Editing a nanobody against a thioredoxin-dependent peroxiredoxin

The starting design is a nanobody (VHH) that sits on its target, a thioredoxin-dependent peroxiredoxin from Gammaproteobacteria, through its CDR2 and CDR3 loops. All structures and binding changes here are computed, not measured.

Target sequence: MINIGDKVENKTVLLTGNKQAHLHDFLDKYLVLYFYPKANTPGCTTESNDFNDLLENFQKLKVNILGASKDTLKRQENFKAKYGFRFDLIADEQEDLCHYFDVIKEKKNYGRTYLGIVRSTFLIDDKGILIHEWRNLRVKNHAQSVLDYISQI

Starting binder: QVQLVESGGGLVQAGGSLRLSCAASGRVNSIFAVGWFRQAPGKEREIVGAIRWATGREYYADSVRGRVTISRDYAQNTVYLQMNSLKPEDTAVYYCAASTTAALRLMGKPSFMDYWGQGTQVTVSS

Numbering runs sequentially along each chain, not by an antibody scheme. CDR3 lies across the target's Asp25 and Phe26 and reaches Lys19, Asn64 and Asp88. CDR2 meets the target helix carrying Glu56 and Gln59, along with loop residues Asp28 and Lys62. Each design makes one edit to the template, meaning the best binder so far.

1. Binder Arg105, in CDR3, rests against target Asp25 and Leu27 and hydrogen-bonds with the backbones of Asp25 and Asp126. What would you anticipate from Arg105 to Tyr? A steep decline in predicted binding. No reliable pose emerges, perhaps because a rigid, neutral ring cannot replace a flexible positive side chain among these aspartates. The template keeps Arg105.

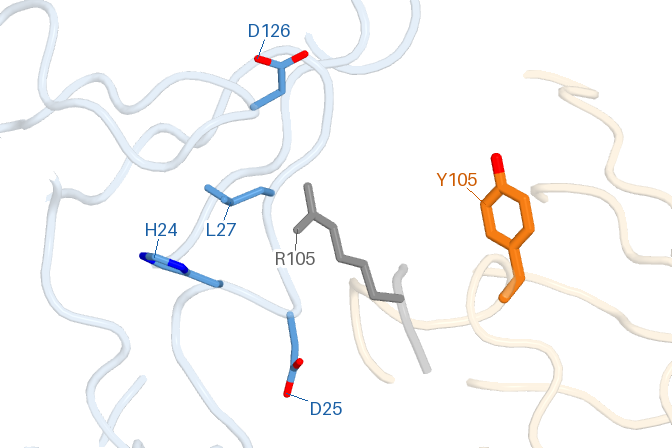
Arg105 to Tyr, overlaid on the template's pose, with the old side chain gray, the new one orange, and target His24, Asp25, Leu27 and Asp126 blue. The close-ups each come from a single predicted structure, whose polar contacts are dashed; the discussion ignores those that don't recur across predictions.

2. Binder Thr101, in CDR3, hydrogen-bonds to target Lys19 and touches Phe26 and Asp88. Does Thr101 to Ser give better predicted affinity than the template has? Yes, it does. Serine hydrogen-bonds to Asp88 instead, while binder Arg105 loses its bond to target Asp126. Dropping the methyl group may let the hydroxyl turn toward the carboxylate. This design becomes the template.

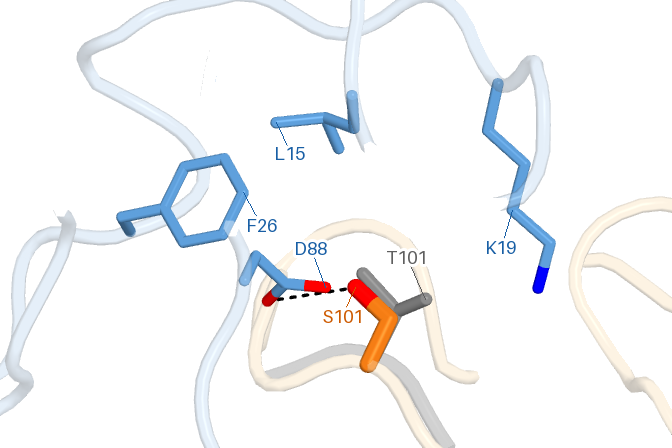
Thr101 to Ser, with target Leu15, Lys19, Phe26 and Asp88.

3. Binder Lys109, in CDR3, makes no lasting contact with the target. Is predicted binding gained or reduced with Lys109 to Arg? Neither; it is about unchanged. Arginine finds no steady partner either, which likely explains why the swap matters little. Lys109 stays.

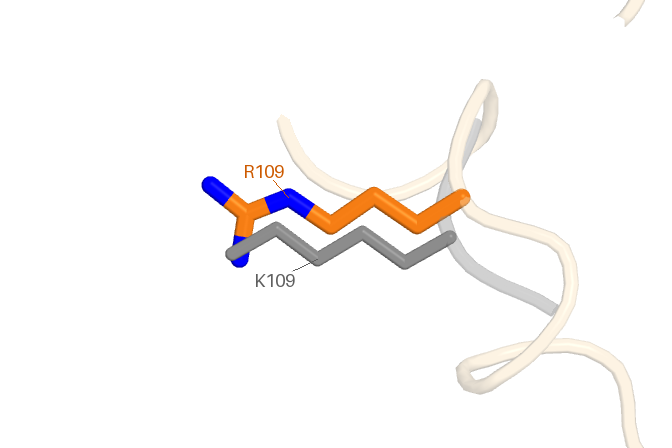
Lys109 to Arg, with no target residue close enough to draw.

4. Binder Phe112, in CDR3, lies against target Lys19 and hydrogen-bonds to it through the backbone. Quick check on Phe112 to Asp: gain, loss, or wash? A large predicted loss, with no dependable pose. Aspartate might seem a natural partner for lysine, but the ring probably matters more, covering lysine's hydrocarbon stem or supporting the loop. The edit is dropped.

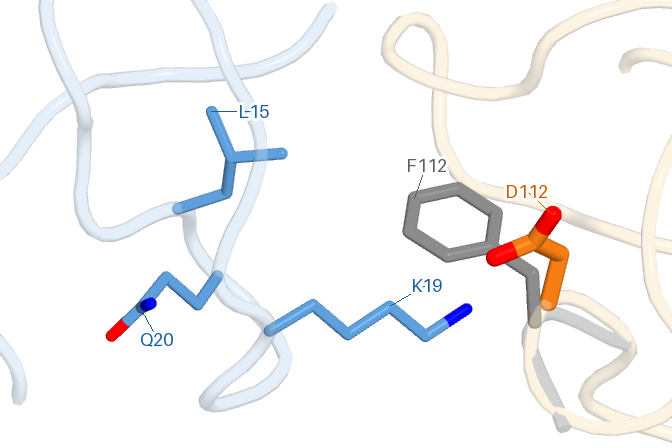
Phe112 to Asp, overlaid on the template's pose, with target Leu15, Lys19 and Gln20.

5. Binder Phe112 therefore still sits on target Lys19. If you try Phe112 to Tyr, what do you expect? A decline in modelled binding, though milder than with aspartate. Tyrosine keeps both interactions with Lys19, and binder Arg105 gains a hydrogen bond to the backbone of target Leu27, so the contacts do not explain the decline. Phe112 remains.

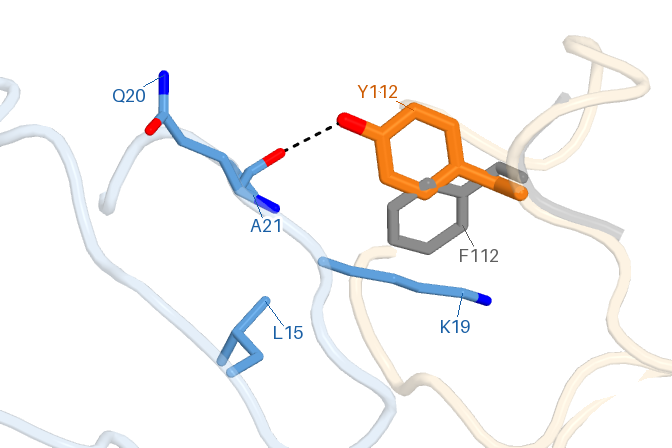
Phe112 to Tyr, with target Leu15, Lys19, Gln20 and Ala21.

6. Binder Arg52, in CDR2, forms a salt bridge with target Asp28. Does Arg52 to Gln improve on the template? Yes, computed affinity is better. Glutamine gives up the bridge and only grazes target Gln59. Binder Arg57 also pairs with Asp28, so removing a second arginine may ease charge crowding at little cost. Gln52 is carried forward.

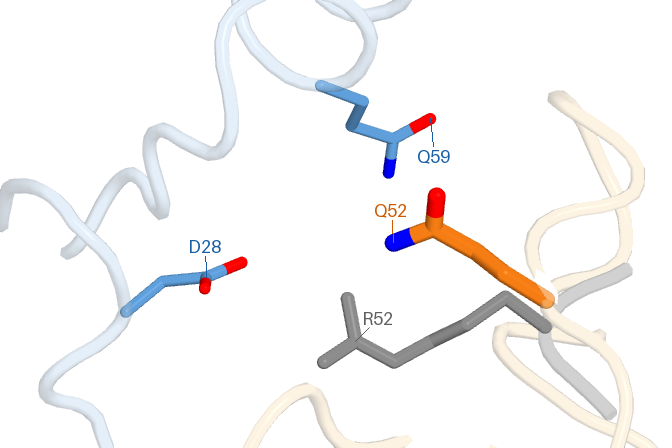
Arg52 to Gln, with target Asp28 and Gln59.

7. In this updated template, binder Lys109 still lacks a steady target partner. Does Lys109 to Arg now raise or lower predicted binding? Neither; it stays about level. Arginine again makes no lasting contact, suggesting that this position remains outside the interface. The template is unchanged.

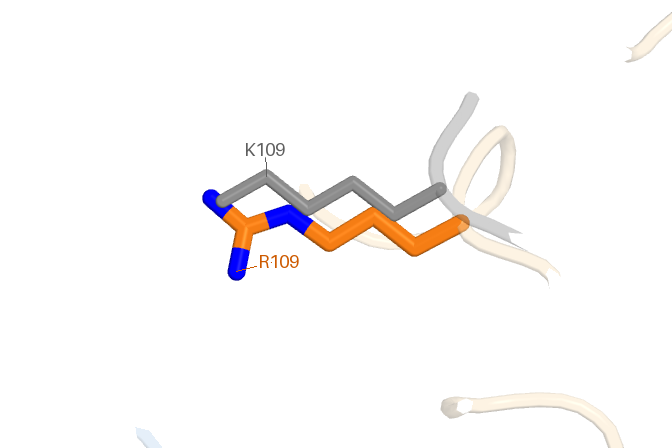
Lys109 to Arg, again with no target residue near enough to show.

8. Binder Ala103, in CDR3, nestles against target Phe26. Is Ala103 to Ile a gain, a loss, or a wash? A heavy loss in predicted binding. The binder cannot be placed with confidence. Although isoleucine is also hydrophobic, its branched side chain probably needs more room than this spot offers. Ala103 stays.

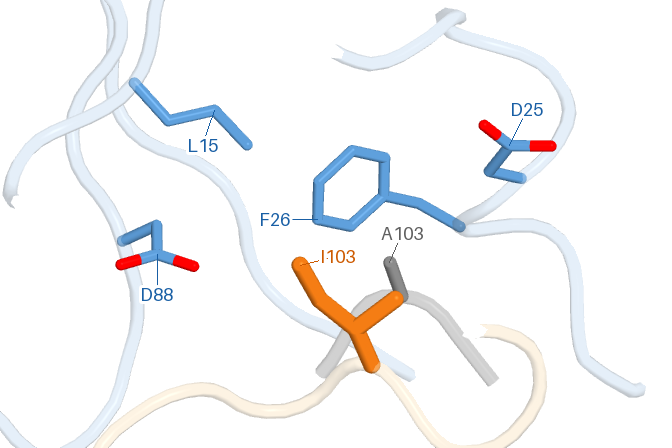
Ala103 to Ile, with target Leu15, Asp25, Phe26 and Asp88.

9. Binder Arg57, in CDR2, forms a salt bridge with target Asp28 and leans on the similarly charged Lys62. What would you anticipate from Arg57 to Met? A sharp decline in computed binding, leaving the pose uncertain. Methionine removes any repulsion from Lys62, but also the remaining bridge to Asp28, which appears to count for more. The template retains Arg57.

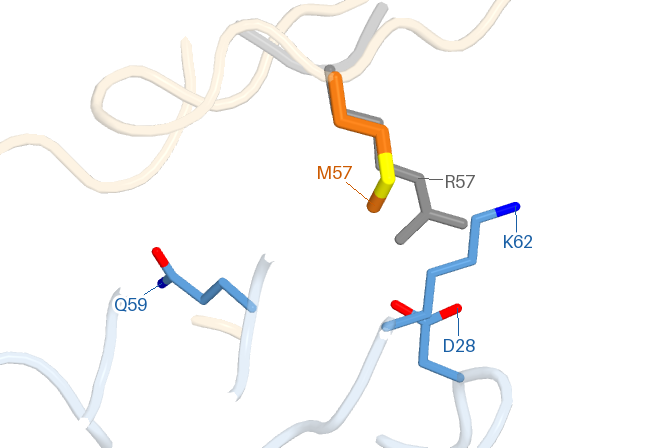
Arg57 to Met, with target Asp28, Gln59 and Lys62.

10. Binder Ala103 offers just a methyl group to target Phe26. Does Ala103 to Phe give better predicted affinity? No, far poorer. No trustworthy pose results. Two aromatic rings can pair well, but there is likely too little space for that here. The edit is set aside.

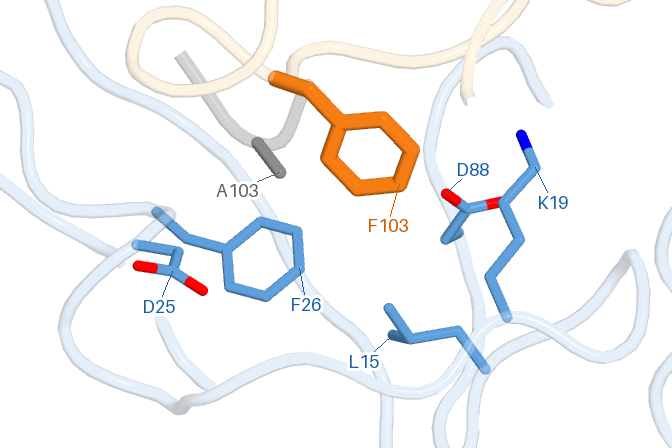
Ala103 to Phe, with target Leu15, Lys19, Asp25, Phe26 and Asp88.

11. Binder Thr55, in CDR2, touches Gln59 on the target helix. Is modelled binding gained or reduced with Thr55 to Ile? Gained. Isoleucine keeps that contact and also reaches target Lys60. Both helix residues have hydrocarbon stems beneath their polar tips, which plausibly suit a larger nonpolar neighbor. Ile55 joins the template.

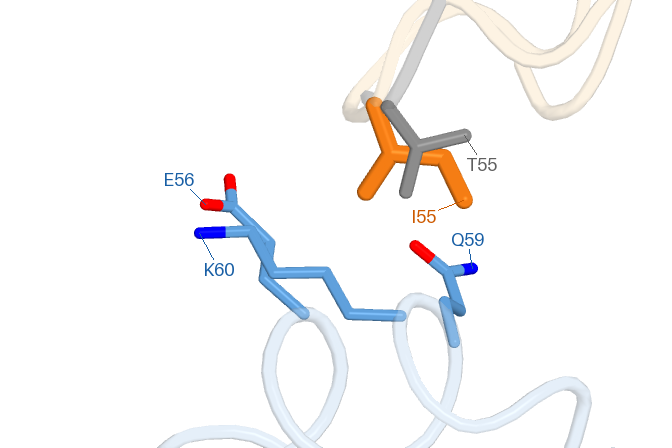
Thr55 to Ile, with target Glu56, Gln59 and Lys60.

12. Binder Leu104, in CDR3, shares a backbone-to-backbone hydrogen bond with target Asp25 and rests on Asp28. Quick check on Leu104 to Lys: gain, loss, or wash? A large computed loss. Lysine only brushes target Asp25, Asp28 and Asn64. Backbone bonds also disappear from binder Ala102 to target Asn64 and Asp88, and from binder Arg105 to Asp25. New contacts elsewhere, including binder Phe32 on target Gln59, suggest that the binder shifts and unseats CDR3. Leu104 is kept.

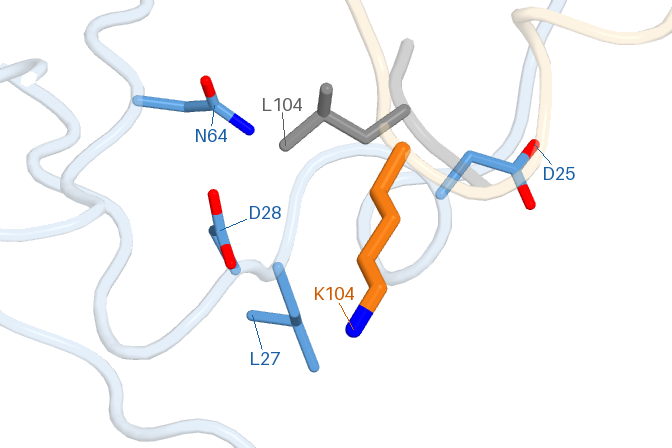
Leu104 to Lys, with target Asp25, Leu27, Asp28 and Asn64.

13. Binder Ala54, in CDR2, contacts target Glu56. If you try Ala54 to Leu, what outcome do you expect? An improvement in predicted binding. Leucine spreads across target Leu55, Glu56 and Gln59, and binder Gln52 now hydrogen-bonds to Gln59. Fuller coverage of the helix probably seats CDR2 more snugly. This design is the new template.

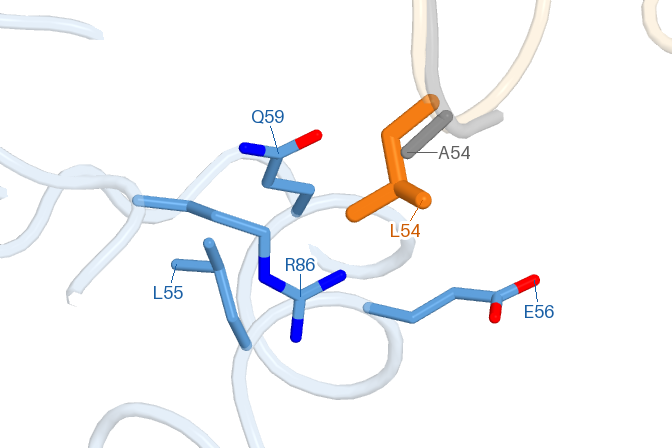
Ala54 to Leu, with target Leu55, Glu56, Gln59 and Arg86.

14. Binder Ala103 still sits against target Phe26. Does Ala103 to Tyr beat the template? No, its expected affinity is much poorer. Tyrosine does touch Phe26, but binder Ala102 loses its backbone bonds to target Asn64 and Asp88, and binder Gln52 loses its bond to target Gln59. The added bulk seems to pry the surfaces apart, consistent with isoleucine and phenylalanine here. Alanine stays.

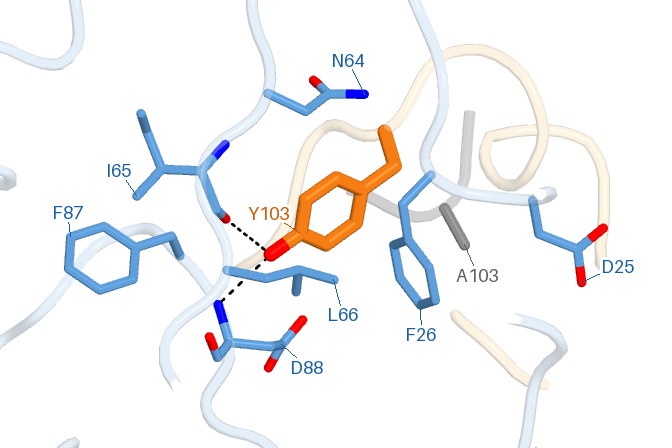
Ala103 to Tyr, with target Asp25, Phe26, Asn64 and Asp88 among the residues drawn.

15. Binder Ser99, in CDR3, only skims target Lys19. Is predicted binding gained or reduced with Ser99 to Lys? Neither; it is essentially unchanged. Lysine holds no steady contact. Binder Asn29 gains a backbone hydrogen bond to target Arg86 while binder Ser101 loses its bond to target Asp88, and these changes may offset each other. The template keeps Ser99.

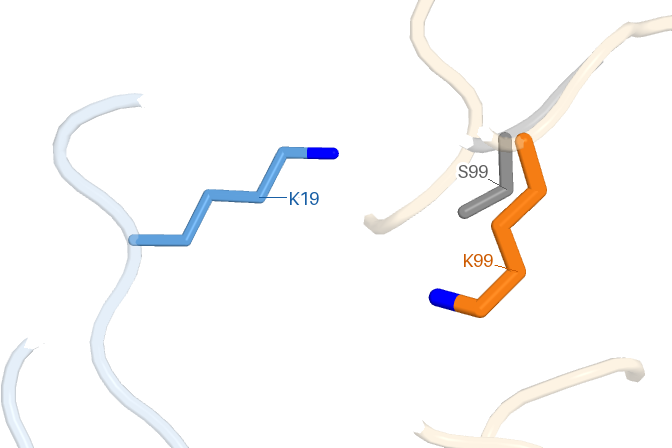
Ser99 to Lys, with target Lys19.

The best design overall combines Arg52 to Gln, Ala54 to Leu, Thr55 to Ile and Thr101 to Ser. It is predicted to bind far better than the starting design, and its interface is modelled with confidence.

Final binder: QVQLVESGGGLVQAGGSLRLSCAASGRVNSIFAVGWFRQAPGKEREIVGAIQWLIGREYYADSVRGRVTISRDYAQNTVYLQMNSLKPEDTAVYYCAASTSAALRLMGKPSFMDYWGQGTQVTVSS

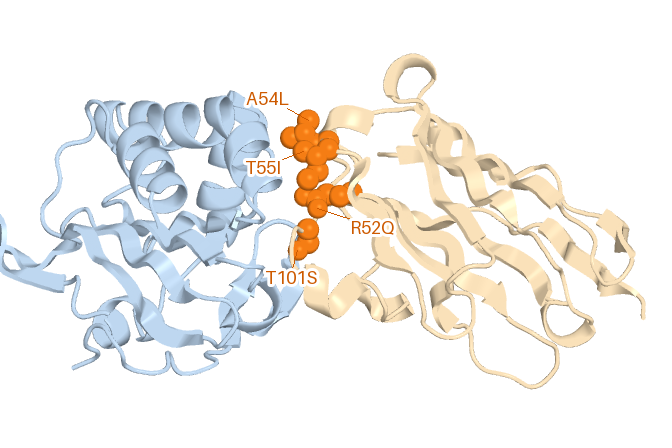
The final complex, with the target pale blue, the binder pale orange, and side chains that differ from the start as orange spheres.

So what does this target want? In CDR3, the predictions favor a close fit that lets the backbone of binder residues 102, 104 and 105 bond with target Asn64, Asp88 and Asp25. They prefer a small serine at 101, alanine at 103 against target Phe26, nonpolar leucine at 104, arginine at 105, and phenylalanine at 112 beside target Lys19. In CDR2, they favor larger aliphatic side chains at 54 and 55 along the target helix, neutral glutamine at 52, and positive arginine at 57 facing target Asp28. The edits to avoid, by these predictions, are bulk at 103, lysine at 104, tyrosine at 105, aspartate or tyrosine at 112, and removal of the last salt bridge to Asp28.